# Nanobody contacts on a GCN5-related N-acetyltransferase

The target is a GCN5-related N-acetyltransferase from the Terrabacteria group. The site covers a strand, loop and helix near its N-terminus, together with neighbouring parts of the fold.

Target sequence: MEHLTLRPASLSDASAIARLMEQLGYPTETQEMEERLTGLLSQSDYQTLVAERNRRIVGMIGLHVGHSYEKNGVYGQIVALVVEQAHQGQHIGSSLVAEGERWLKTRGVQIIIVNSGMHRQAAHRFYEHLGYQATGIRLVKTFA

Starting nanobody (VHH): EVQLVESGGGLVQAGGSLRLSCVASGIILKGKQLAWYRQPPGNERDWVATIKAKDGMYADSVKGRFTVSRDNAKNTLYLQMNSLEPEDTATYYCWDSLKQIWGQGTLVTVSS

All structures and binding effects here are computed predictions; none are measured. Numbering runs sequentially along each chain, without an antibody scheme.

Initially, the binder's framework W47 lies across target residues T5 to P8, while its E44 and D46 form salt bridges with target R55. All three CDRs also make contact. Each candidate is built on and compared with the baseline, the best design so far, and its replacements carry forward only if predicted binding improves.

## CDR2 and CDR3 around the site

T50W enlarges a CDR2 threonine that rests against target P8. The predicted outcome is a large loss of affinity. The candidate has no reliable bound pose, probably because an indole cannot fit where a small side chain meets the proline ring.

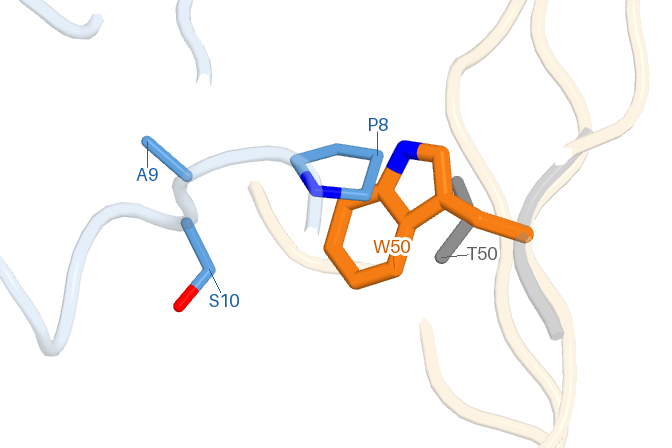
T50W near target P8, A9 and S10, with the old side chain gray, the new one orange and target residues blue. Dashes in these pictures mark polar contacts in a single prediction; the text counts only contacts that most of the models share.

T50D+L98V changes that same threonine and a CDR3 leucine touching target T38, L41 and S42. The pair is predicted to reduce affinity sharply. No convincing complex emerges. Burying a charge beside proline could be costly, as could shortening the leucine, but the effects cannot be separated.

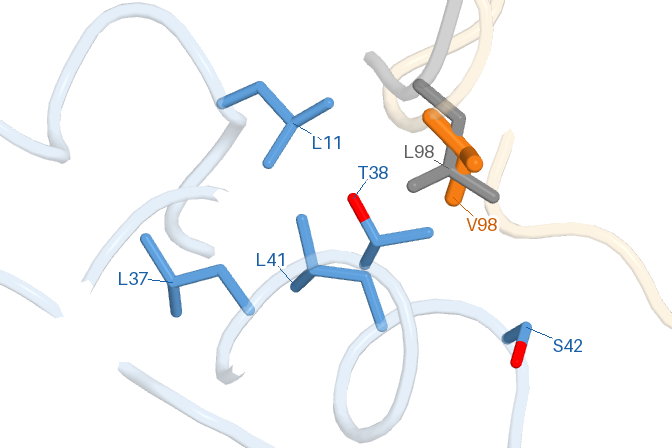
L98V with target L11, L37, T38, L41 and S42.

D55S removes a charge from CDR2, where the aspartate grazes target W103, T106 and R107. Introduced into the baseline, it produces essentially no change in modelled binding. Serine still brushes W103 and T106, suggesting that the aspartate contributes little in this setting.

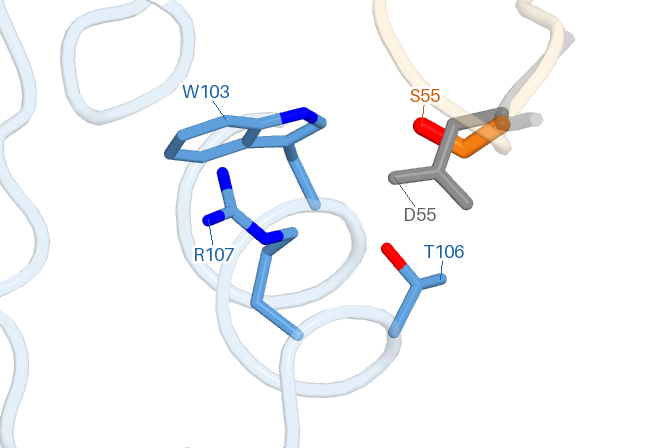
D55S beside target W103, T106 and R107.

G56S+S97W alters a CDR2 glycine with no lasting contact and a CDR3 serine that touches target S10 and shares a backbone hydrogen bond with target L11. The predicted result is much lower affinity. The binder cannot be placed reliably. Tryptophan may crowd the backbone pairing, although the glycine replacement could also contribute.

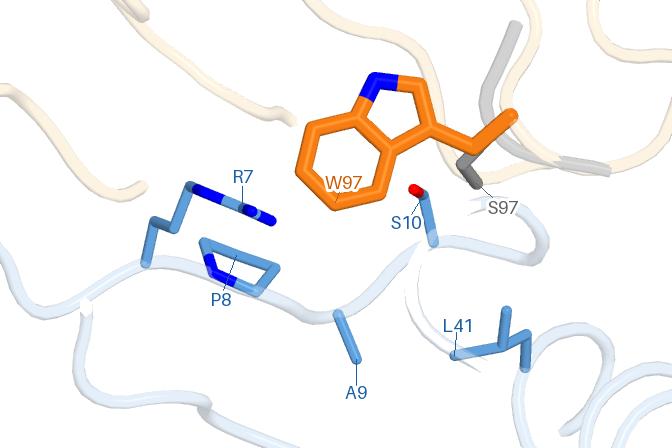
S97W among target R7 to S10 and L41.

D55Q puts a longer, neutral side chain where the binder's aspartate skims target W103, T106 and R107. The replacement is roughly neutral for predicted affinity. Glutamine lies against all three and hydrogen-bonds to W103, including its backbone. Ordering a flexible side chain may cost as much as those contacts return.

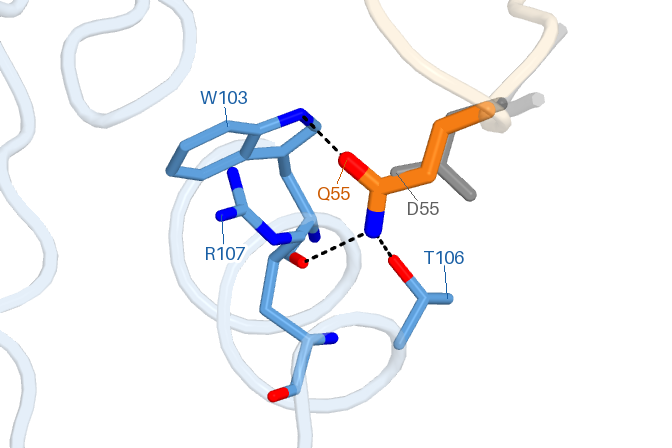
D55Q alongside target W103, T106 and R107.

S97D adds a charge at the CDR3 serine that meets target S10 and pairs with the L11 backbone. In the baseline, it produces a gain in predicted binding and is carried forward. Aspartate keeps both contacts, while binder Q100 loses its hydrogen bond to the target S12 backbone. The contacts do not explain the gain, though a negative charge may suit the start of the helix at target L11.

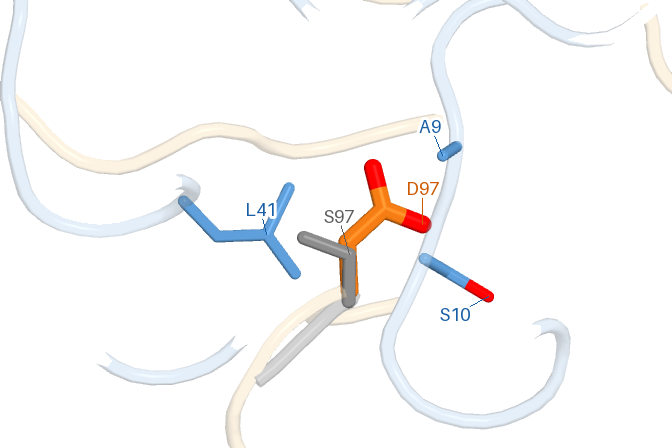
S97D near target A9, S10 and L41.

## CDR1 and CDR2 side chains

Q33I replaces the CDR1 glutamine that hydrogen-bonds to the backbone of target A9. The computed outcome is a large loss of affinity, and no dependable pose is found. Isoleucine's side chain cannot make that bond, so it may leave a polar backbone group without a partner.

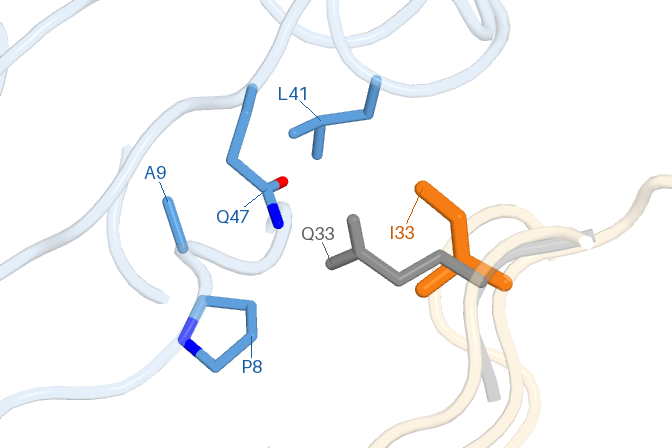
Q33I with target P8, A9, L41 and Q47.

G56P stiffens CDR2 at a glycine that now lightly touches target R102. This replacement leaves predicted affinity about level. Proline keeps the glancing contact, and binder D55 gains a salt bridge to target R107. Such a bridge may be worth little at the edge of an interface, where water competes.

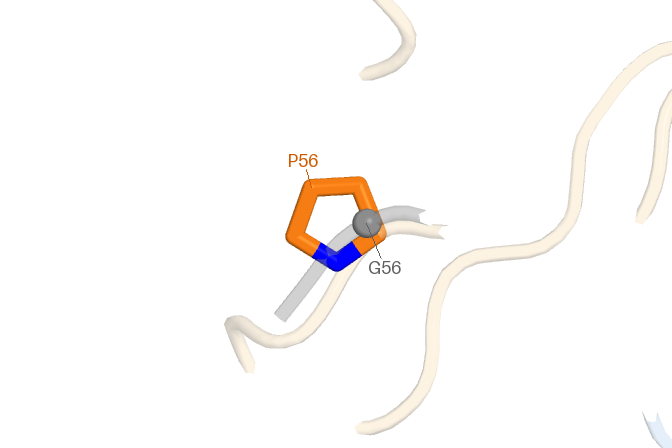
G56P, with no target residue near enough to draw.

D55P places proline at the neighbouring binder position, in marginal contact with target W103, T106 and R107. Introduced into the baseline, it produces no appreciable change in computed binding. Proline rests against T106, and binder D60 now meets target H3. This stretch of CDR2 seems tolerant of backbone restriction.

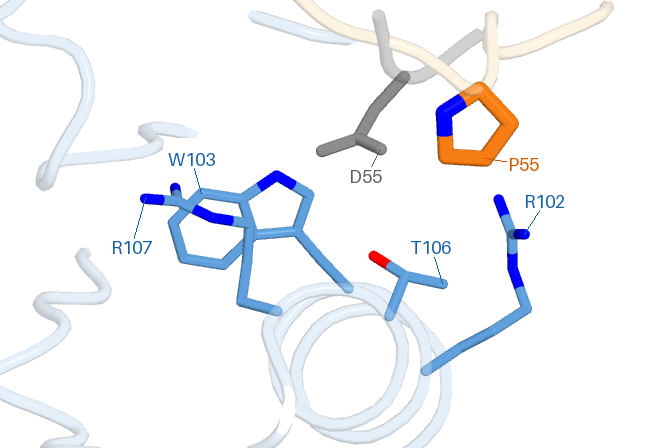
D55P beside target R102, W103, T106 and R107.

Q33Y puts an aromatic ring in place of the binder amide bonded to target A9. The prediction is a steep fall in affinity, with no credible bound arrangement. Tyrosine can form hydrogen bonds yet fares like isoleucine, so glutamine's size and geometry probably matter along with its polarity.

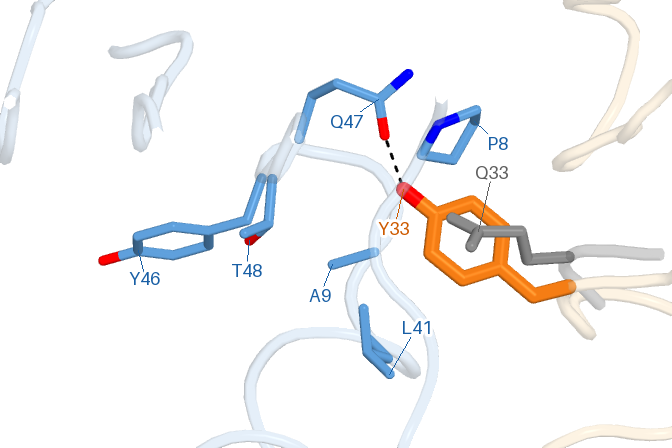
Q33Y among target P8, A9, L41 and Y46 to T48.

T50P exchanges the binder threonine against target P8 for proline. The replacement is expected to reduce affinity greatly. The pose becomes uncertain, perhaps because proline distorts the local backbone. Together with the tryptophan and aspartate candidates, this suggests a position closely fitted to threonine.

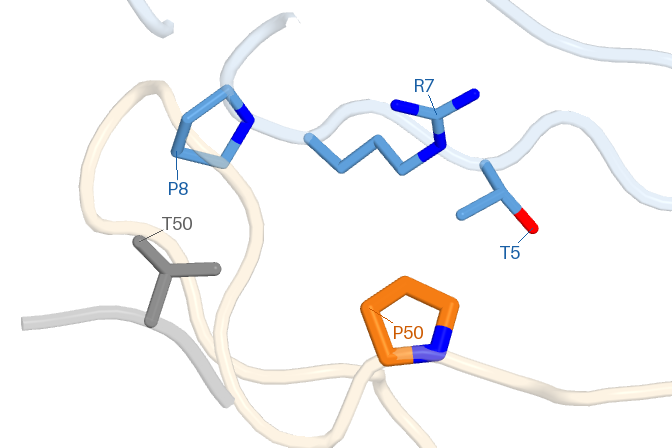
T50P laid onto the baseline pose, with target T5, R7 and P8.

## Where the loops meet strands and helices

L29I+M57F changes a CDR1 leucine without persistent target contact and a CDR2 methionine touching target L6, R7, P8, L49 and E99. Added to the baseline, the pair produces a gain in modelled binding, and both are kept.

Binder I29 still makes no lasting contact, while F57 sits against target P8, Q47, L49 and W103. Binder D55 now leans on and hydrogen-bonds to W103, and binder D60 reaches target H3. A rigid ring fitting this largely nonpolar patch is the likely explanation, but neither replacement is tested alone.

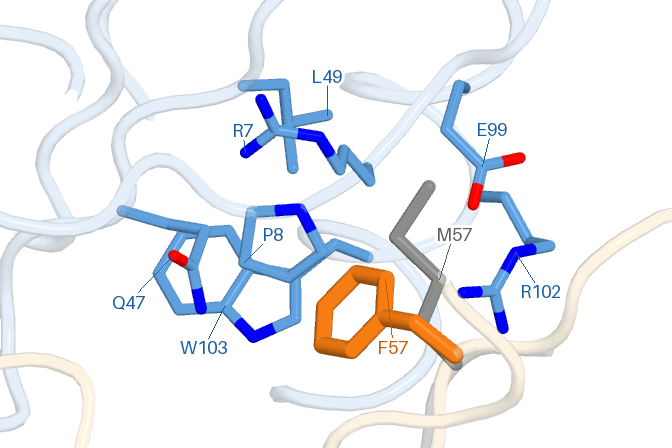
M57F with target R7, P8, Q47, L49, E99, R102 and W103.

Q100L replaces a CDR3 glutamine that touches target L11. The predicted outcome is a gain of affinity, making this the new baseline. Leucine contacts both L11 and S12, and binder D97 adds a backbone hydrogen bond to target S10. With glutamine's original hydrogen bond already gone, a nonpolar side chain probably makes a better neighbour for L11.

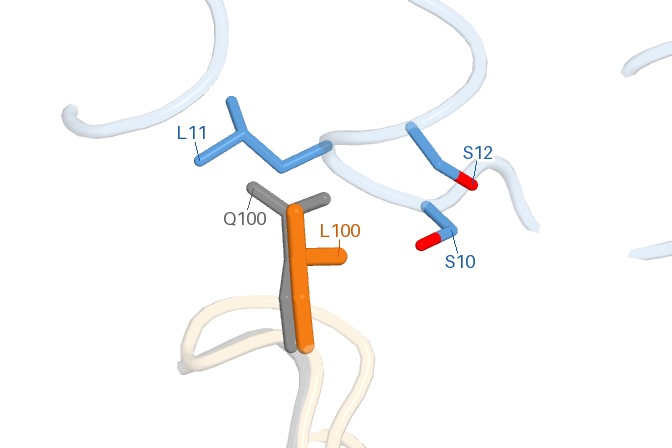
Q100L next to target S10, L11 and S12.

D97W enlarges the CDR3 aspartate that lies against target S10 and bonds through its backbone to S10 and L11. The replacement reduces predicted affinity severely, leaving no trustworthy pose. Here tryptophan is tested alone, which supports the idea that bulk disrupts the close approach of the two backbones.

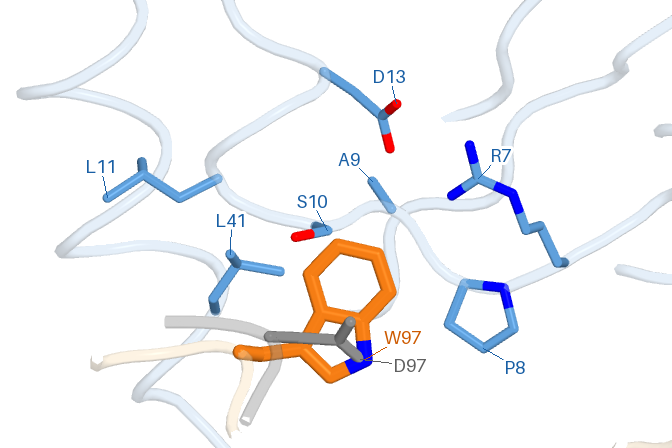
D97W laid onto the baseline pose, with target R7 to L11, D13 and L41.

D55S now shortens a binder aspartate that both presses against and hydrogen-bonds to target W103. In this baseline, it produces a loss in computed binding. Serine keeps a hydrogen bond but gives up the packing. Since serine, glutamine and proline are all neutral in earlier baselines, that packing may matter only once binder F57 also meets W103.

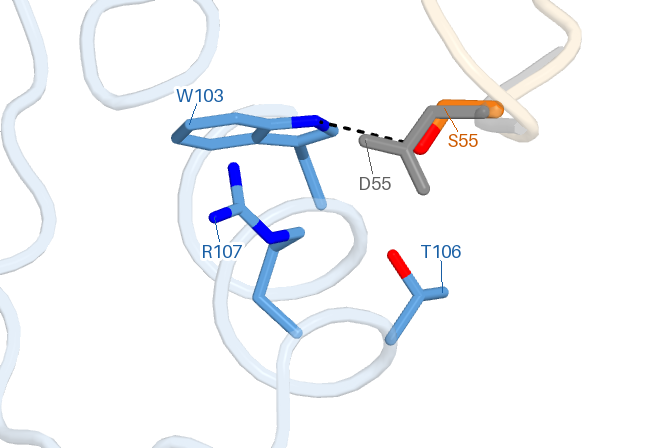
D55S with target W103, T106 and R107.

G56T adds a branched side chain to the binder glycine whose backbone now hydrogen-bonds to target R102. The predicted outcome is about the same affinity, so glycine stays. Threonine only grazes R102, and binder W47 loses contact with target L6, suggesting that neither lost interaction is decisive.

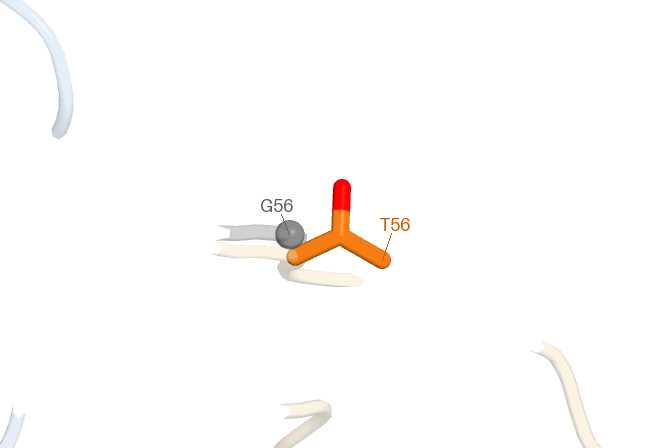
G56T, with no target residue within drawing range.

## The interface as a whole

The best design carries L29I+M57F+S97D+Q100L and is predicted to bind far better than the starting nanobody.

Final sequence: EVQLVESGGGLVQAGGSLRLSCVASGIIIKGKQLAWYRQPPGNERDWVATIKAKDGFYADSVKGRFTVSRDNAKNTLYLQMNSLEPEDTATYYCWDDLKLIWGQGTLVTVSS

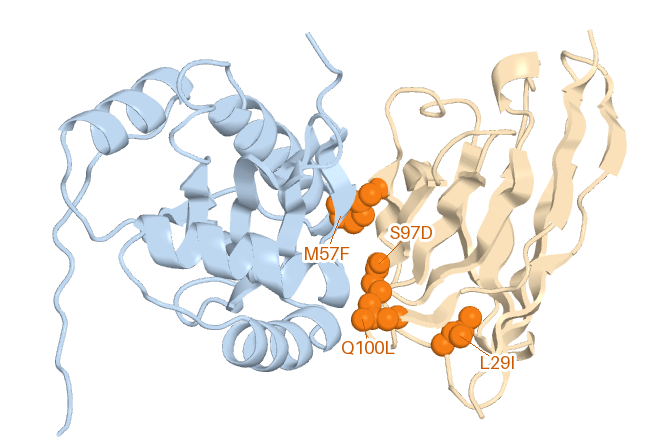
The whole final complex, with the target pale blue, the binder pale orange and side chains that differ from the start as orange spheres.

The predictions favor a close fit along target P8 to L11. On the binder, that means threonine at 50 against P8, glutamine at 33 for the A9 backbone, and aspartate at 97, where the backbones pair. Around these, they favor nonpolar packing: leucine at 100 against target L11, and probably phenylalanine at 57, tested only with I29, against target P8, L49 and W103.

The best design also retains binder W47 and L98, the backbone-binding side chain of K52, and the acidic framework pair facing target R55, although none is tested individually. Binder position 56 accepts proline or threonine without predicted benefit, while 55 prefers aspartate to serine once I29 and F57 are present. The changes to avoid, by these predictions, are tryptophan-sized bulk at 50 or 97, proline and possibly negative charge at 50, and aliphatic or aromatic replacements for the amide at 33.